Q: Which surface does this 80-residue minibinder cover on its target, a WGR domain containing protein?

The target sequence is: MVKVYEWLNKEKARYYKITIETYENTNIVINYLWGGCHSNRGGRKNICVQTEEEAHKCIAKMMRKRKSRGYELIAP

The starting binder is: SEILEIVAQADNEELSEIIEPWVREQARRLGLSDAQTEELLDIAYAVMQGVMEETDDPIETYLKAKARLRVAIARVRAEQ

The predicted pose of the binder on its target:
């Protein structure tokens, strides 16, 4: 299963994206991806968490941070 | 010091946002072409990626990235 959260800052033309991957016998993998909307350039990072509760906490934190930085949630 | 206060609170996306205009300004000062500037921006993201693998400290990331980019900028300038 894969869930996707994506934020857009229209003023800066920048995006931030999180994908959450949960597959059998593994921890939950959270992939962070960011960059400019008009560029092939971007950064990435991933972490592993053990529970969906930990993953939800990561998403909730990012929701607050992106909003405070002028990003709007565009997915889901 | 003011920039370092901002950097200290930055996540990796925000560090990228800070580094890009710095690279563009260095390229502008040196009279580098648009193509050379785009090359340096590609290098900047690769450098940032490598430094982020070495440390989680945003100040260390910022300072190391700029130091490595100064070397890359000098090299691109020399090939001009």
């Amino acid at each position: 299963m894969v869930k996707v959260y994506e934020w857009l800052n229209k003023e800066k033309a920048r995006y931030y994206k999180i994908t959450i991957e949960t597959y059998e016998n593994t921890n939950i993998v959270i992939n962070y991806l960011w960059g400019g909307c008009h560029s092939n350039r971007g950064g990435r990072k991933n972490i592993c968490v053990q529970t969906e509760e930990e993953a939800h906490k990561c998403i909730a934190k990012m929701m607050r941070k992106r909003k405070s930085r002028g990003y709007e949630l565009i997915a889901p | 010091s003011e920039i370092l206060e901002i950097v200290a609170q930055a996540d990796n996306e925000e560090l990228s946002e800070i580094i890009e205009p710095w690279v563009r300004e260095q390229a502008r000062r040196l009279g580098l072409s648009d193509a050379q500037t785009e090359e340096l921006l590609d290098i900047a993201y690769a450098v940032m990626q490598g430094v982020m693998e070495e440390t989680d400290d945003p100040i260390e990331t910022y300072l190391k990235a700029k130091a490595r980019l100064r070397v890359a900028i000098a090299r691109v300038r020399a090939e001009q």

A: It covers a positively charged patch. The target's strands present W34, Y16, R14 and the stretch from G42 to K45, its loops add K12, R41 and Y71, and a helix supplies K65, R66 and R69. The binder faces these mainly with helices 2 and 3. All structures and binding effects here are computed, so experiments might disagree. Each trial is compared with the reference, the best design so far.

Q: What does D11→E + E14→Q + Q49→W do to the binder?

A: Loop residue D11 forms salt bridges with target K65 and R66, E14 in helix 2 pairs with those and R69, and Q49 in helix 3 hydrogen-bonds to the target's R44 backbone. The variant comes out far behind in the prediction. It has no reliable bound pose, and no single substitution can be blamed.

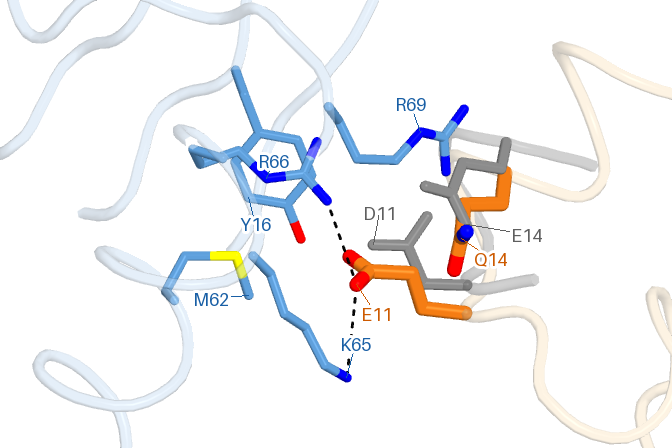
D11→E + E14→Q near target K65, R66 and R69, with old side chains gray, new ones orange and target residues blue. Dashes in these pictures mark polar contacts in a single prediction; a bond that most other predictions lack is treated as absent in the text.

Q: And D11→R + Y45→F + Q49→L?

A: Besides D11 and Q49, this changes Y45 in helix 3, which hydrogen-bonds to target R14 and rests against R41 and G42. The set is predicted to be severely damaging, and its placement is uncertain. Arginine at 11 may be repelled by aspartate's former partners, though the trial doesn't isolate that.

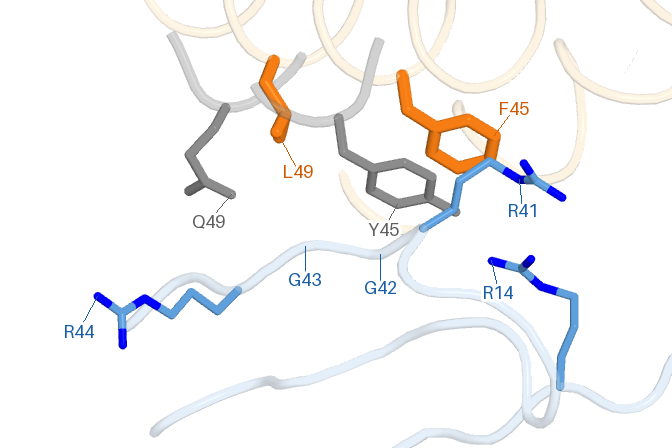
Y45→F + Q49→L near target R14, R41, G42 and R44.

Q: What about E17→K alone?

A: E17 in helix 2 lies against target K12 and R14, forming a salt bridge with K12. The variant is less likely to bind, by the model. No dependable pose emerges, plausibly because a positive charge now faces positive neighbours.

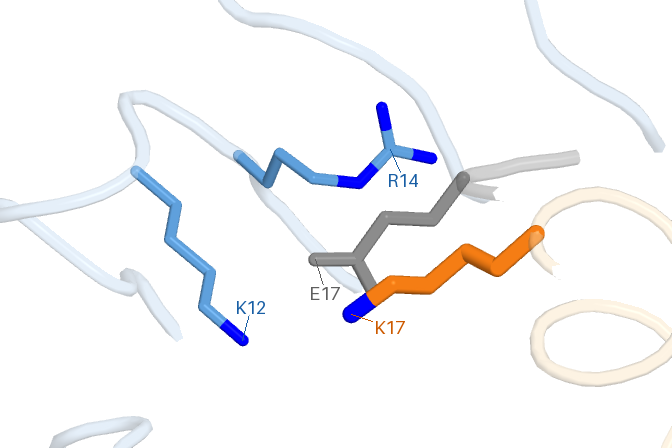
E17→K beside target K12 and R14.

Q: How does S16→E fare?

A: S16, also in helix 2, hydrogen-bonds to target W34. The substitution is predicted to improve binding and enters the reference. Glutamate keeps that bond, packs against the ring and adds a salt bridge to target R14, so both its reach and its charge probably help. Elsewhere, binder E13 and E17 gain bridges to target R69, while E14 loses its bridge to R66.

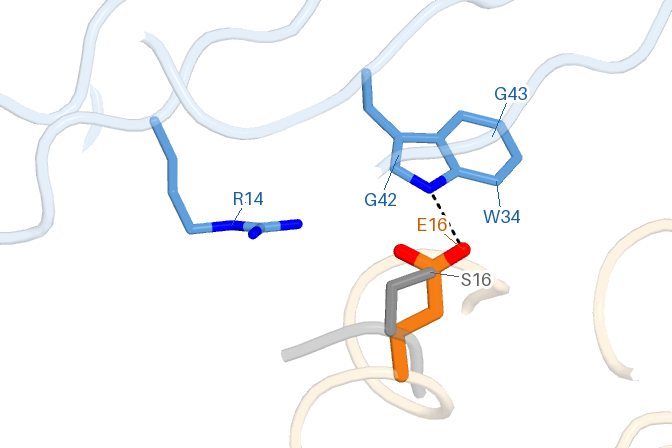
S16→E with target R14, W34, G42 and G43.

Q: What happens with D42→Q?

A: D42 in helix 3 pairs with target R41. Glutamine is predicted to impair binding greatly. The binder can't be placed reliably, which suggests that a neutral amide is no substitute for the negative charge here.

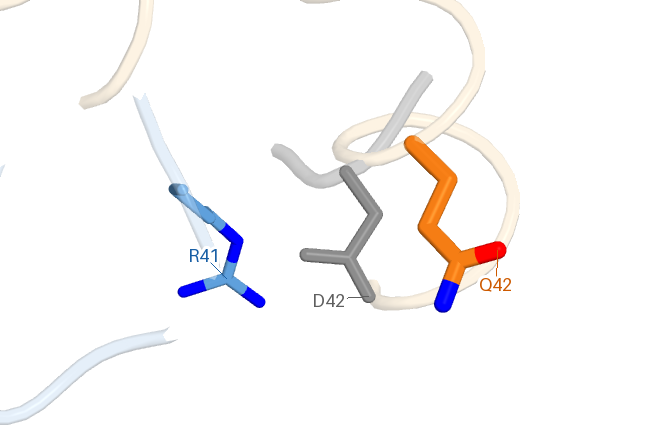
D42→Q beside target R41.

Q: And E17→D + Y45→G + M52→F?

A: E17 now bridges to target K12, R14 and R69, Y45 covers target R41 and G42, and M52 in helix 3 touches target W34. This combination falls far behind in the prediction. The shorter aspartate loses R14 and glycine makes no steady contact, while F52 keeps W34 and adds a backbone hydrogen bond to target K45. The losses probably outweigh that gain.

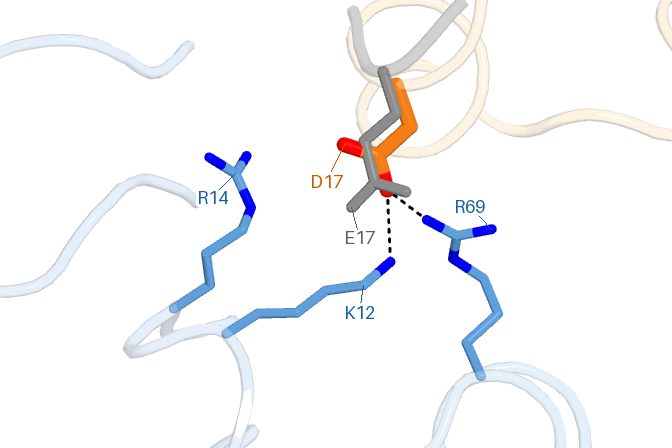
E17→D among target K12, R14 and R69.

Q: What comes of D42→E + Y45→E + Q49→S?

A: These helix 3 residues hold the target's R41, G42 and R44, through D42's salt bridge, Y45's packing and Q49's hydrogen bond. By the model, the variant is much less likely to bind. Its pose is unresolved, but extra negative charge apparently can't make up for altering all three.

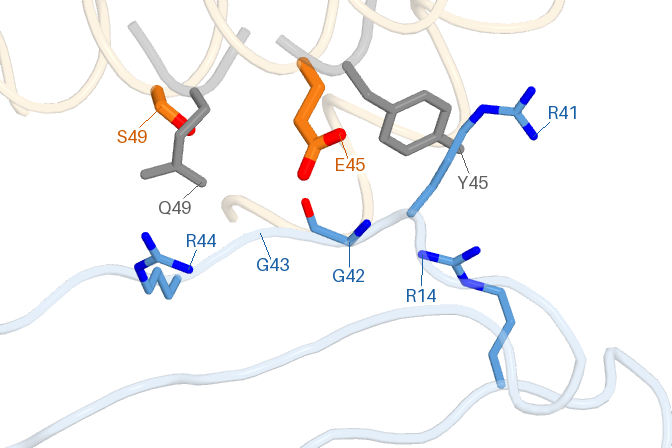
Y45→E + Q49→S near target R14, R41, G42 and R44.

Q: How about N12→D + L41→I + V47→I?

A: N12 in helix 2 touches target W34. In helix 3, L41 touches target R41, and V47 has no steady partner. The set is predicted to be tolerated, about level with the reference, and isn't kept. D12 retains W34 and adds a salt bridge to target K45, while the isoleucines behave like their predecessors. An added bridge thus needn't bring a net gain.

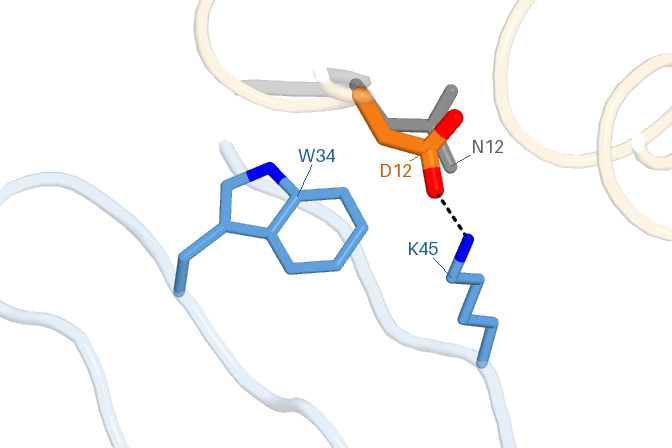
N12→D with target W34 and K45.

Q: What does E16→N + E38→S + M52→E do?

A: E16 engages target R14 and W34, E38 in helix 3 pairs with target R41, and M52 leans on W34. The variant comes out behind in the prediction. N16 and E52 only graze the target, and S38 hydrogen-bonds to R41 without the charge pairing. Lost salt bridges and looser packing around W34 may both contribute.

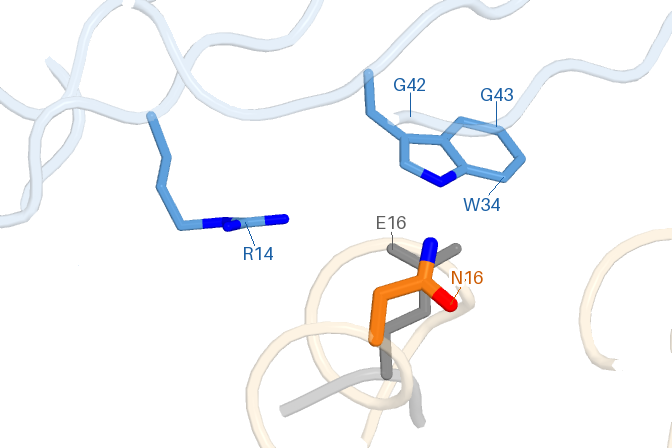
E16→N near target R14, W34, G42 and G43.

Q: And E38→L by itself?

A: E38 holds target R41 by a salt bridge and a backbone hydrogen bond. Leucine is predicted to be damaging. It scarcely meets R41, presumably because a hydrocarbon side chain offers the arginine's charge no partner.

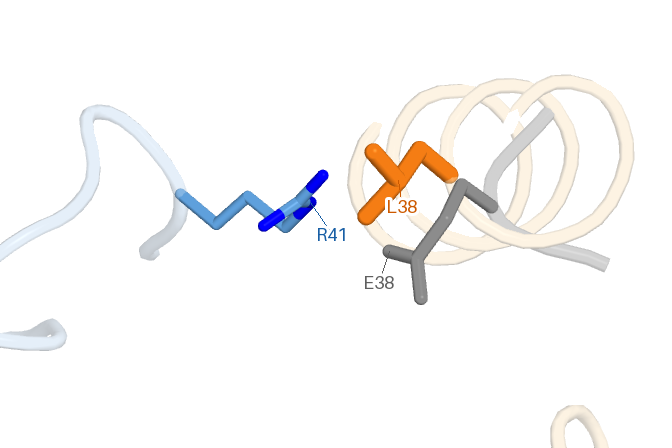
E38→L beside target R41.

Q: What about Y45→G alone?

A: This removes the ring lying over target R41 and G42, and is predicted to impair binding. Glycine has no lasting contact, and binder E16 stops packing against target W34. The ring may help seat the neighbouring interface too.

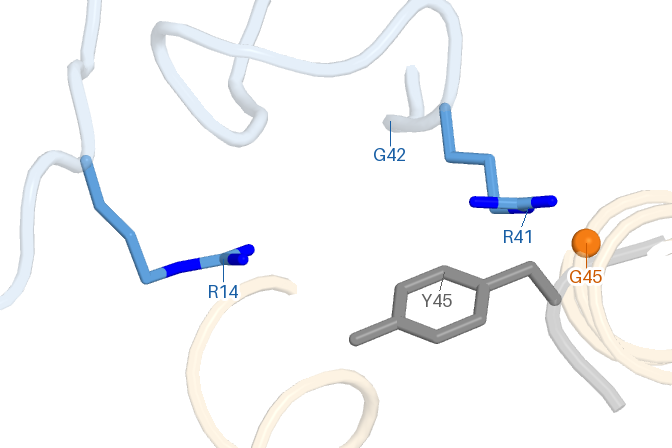
Y45→G with target R14, R41 and G42.

Q: How does Q49→E turn out?

A: Q49 rests against target R44 and hydrogen-bonds to its backbone. By the model, glutamate makes the design less likely to bind. E49 holds no steady contact, and binder M52 loses target W34. Glutamine's amide can donate a hydrogen bond whereas a carboxylate can't, which may matter more than the nearby positive charge.

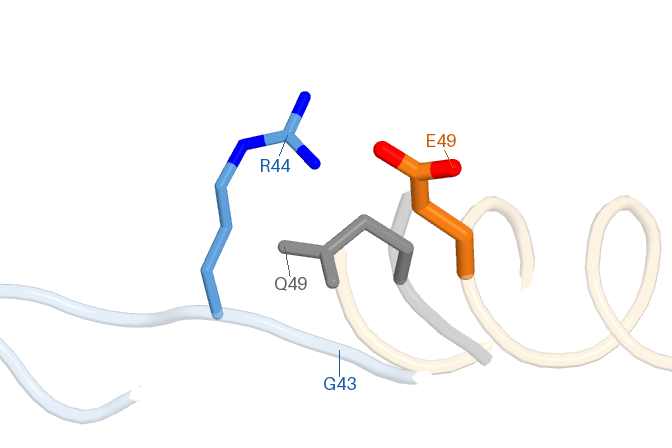
Q49→E beside target G43 and R44.

Q: And Y45→F?

A: The tyrosine covering target R41 and G42 loses only its hydroxyl. The prediction comes out about even, so the reference stands. Phenylalanine makes the same contacts, implying that the ring is the useful part.

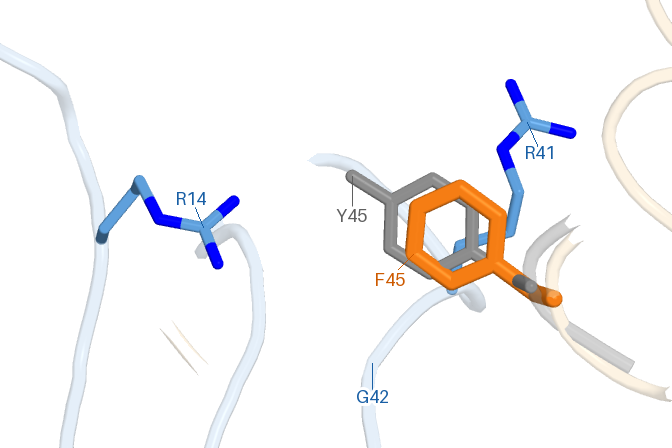
Y45→F with target R14, R41 and G42.

Q: What happens with N12→G?

A: N12 sits against target W34. Glycine comes out ahead in the prediction and is carried forward with E16. It only brushes W34 and gains no partner, so the contacts don't explain the improvement.

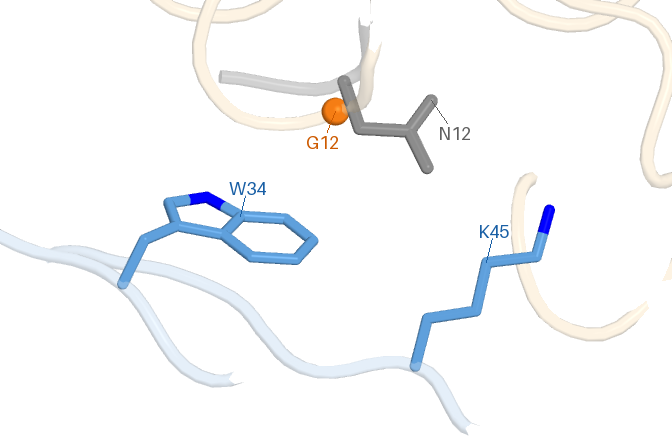
N12→G near target W34 and K45.

Q: How about Y45→E?

A: An acid replaces the ring on target R41 and G42, and this is predicted to be highly damaging. No trustworthy pose remains. Together with the glycine and phenylalanine trials, that suggests this spot needs a broad packing surface, even with arginines nearby.

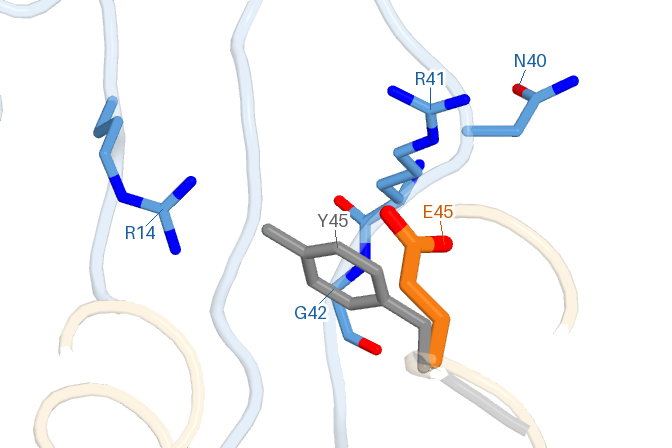
Y45→E laid onto the earlier design's pose, with target R14, N40, R41 and G42.

Q: What does V51→A + M52→I + E53→D do?

A: Of these helix 3 residues, only M52 steadily touches the target, at W34. The set is predicted to be advantageous, and all three join the reference. I52 packs against both W34 and K45 of the target, D53 grazes R44, and A51 has no steady partner. Branched isoleucine may fit better, but its share can't be separated from the others.

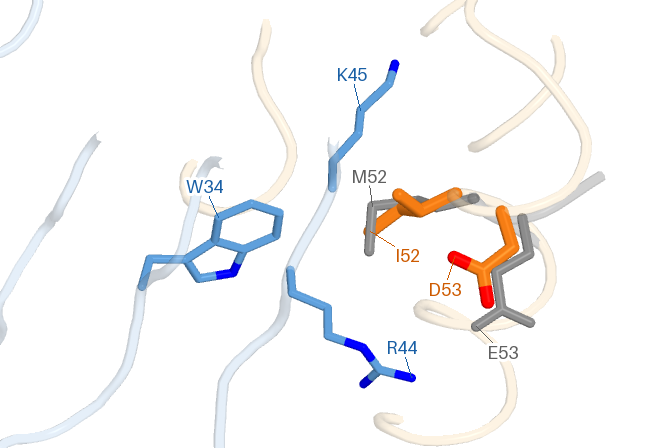
M52→I + E53→D with target W34, R44 and K45.

Q: And E14→D + D42→P + D56→V?

A: E14 packs and pairs with target K65 and R69, D42 pairs with target R41, and loop residue D56 with target K45. The variant lands far behind in the prediction. D14 keeps the bridges without the packing, while P42 and V56 lose steady contact. The missing charge pairs are a likely cause, and proline may also distort helix 3.

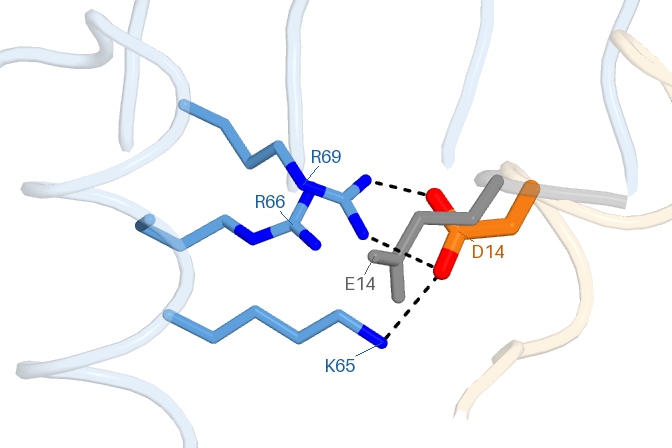
E14→D near target K65, R66 and R69.

Q: What about E14→S + Y45→Q + Q49→D?

A: E14 engages target K65 and R69, Y45 covers target R41 and G42, and Q49 bonds to the target's R44 backbone. Together the substitutions are predicted to impair binding sharply. With no credible pose, new contacts are unknown, but removing a charge, a ring and the amide at 49 could each contribute.

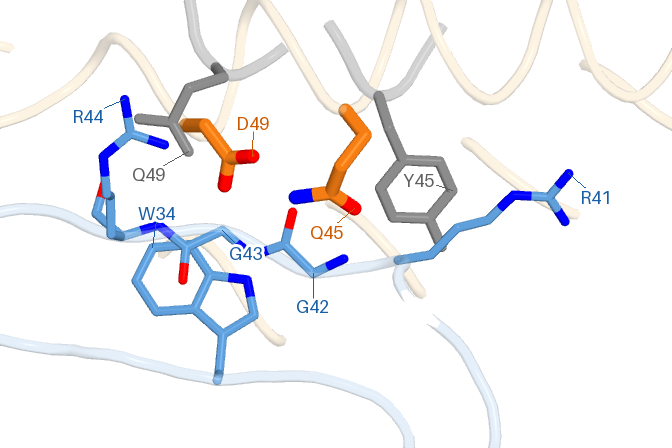
Y45→Q + Q49→D laid onto the earlier design's pose, with target W34, R41, G42 and R44.

Q: Which design is best overall?

A: The one carrying N12→G + S16→E + V51→A + M52→I + E53→D. It comes out far ahead of the start in the prediction, with a confidently modelled interface.

Its sequence is: SEILEIVAQADGEELEEIIEPWVREQARRLGLSDAQTEELLDIAYAVMQGAIDETDDPIETYLKAKARLRVAIARVRAEQ

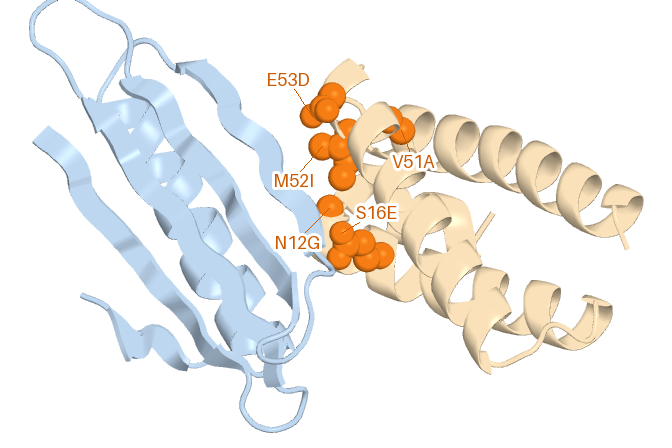
The whole final complex, with the target pale blue, the binder pale orange and side chains that differ from the start as orange spheres.

Q: So what does this target want from a binder?

A: The predictions favor acids placed where they reach the target's lysines and arginines. On binder helix 2, E16 serves target R14 and W34 together, and E17 pairs with target K12 and R69. On helix 3, E38 and D42 hold target R41. Binder D11, E13, E14 and D56 also form salt bridges, though none is tested alone.

Between those charges, the predictions favor an aromatic ring at binder position 45, glutamine at 49 for the target's R44 backbone, and glycine at 12 for unclear reasons. A hydrophobic side chain such as isoleucine at 52 appears to suit target W34, on evidence from combined substitutions. They disfavor lysine at 17, neutral replacements at 38 or 42, and losing the ring at 45. Positive as this surface is, they also disfavor glutamate at 45 or 49, where packing and a backbone hydrogen bond seem to count for more than charge.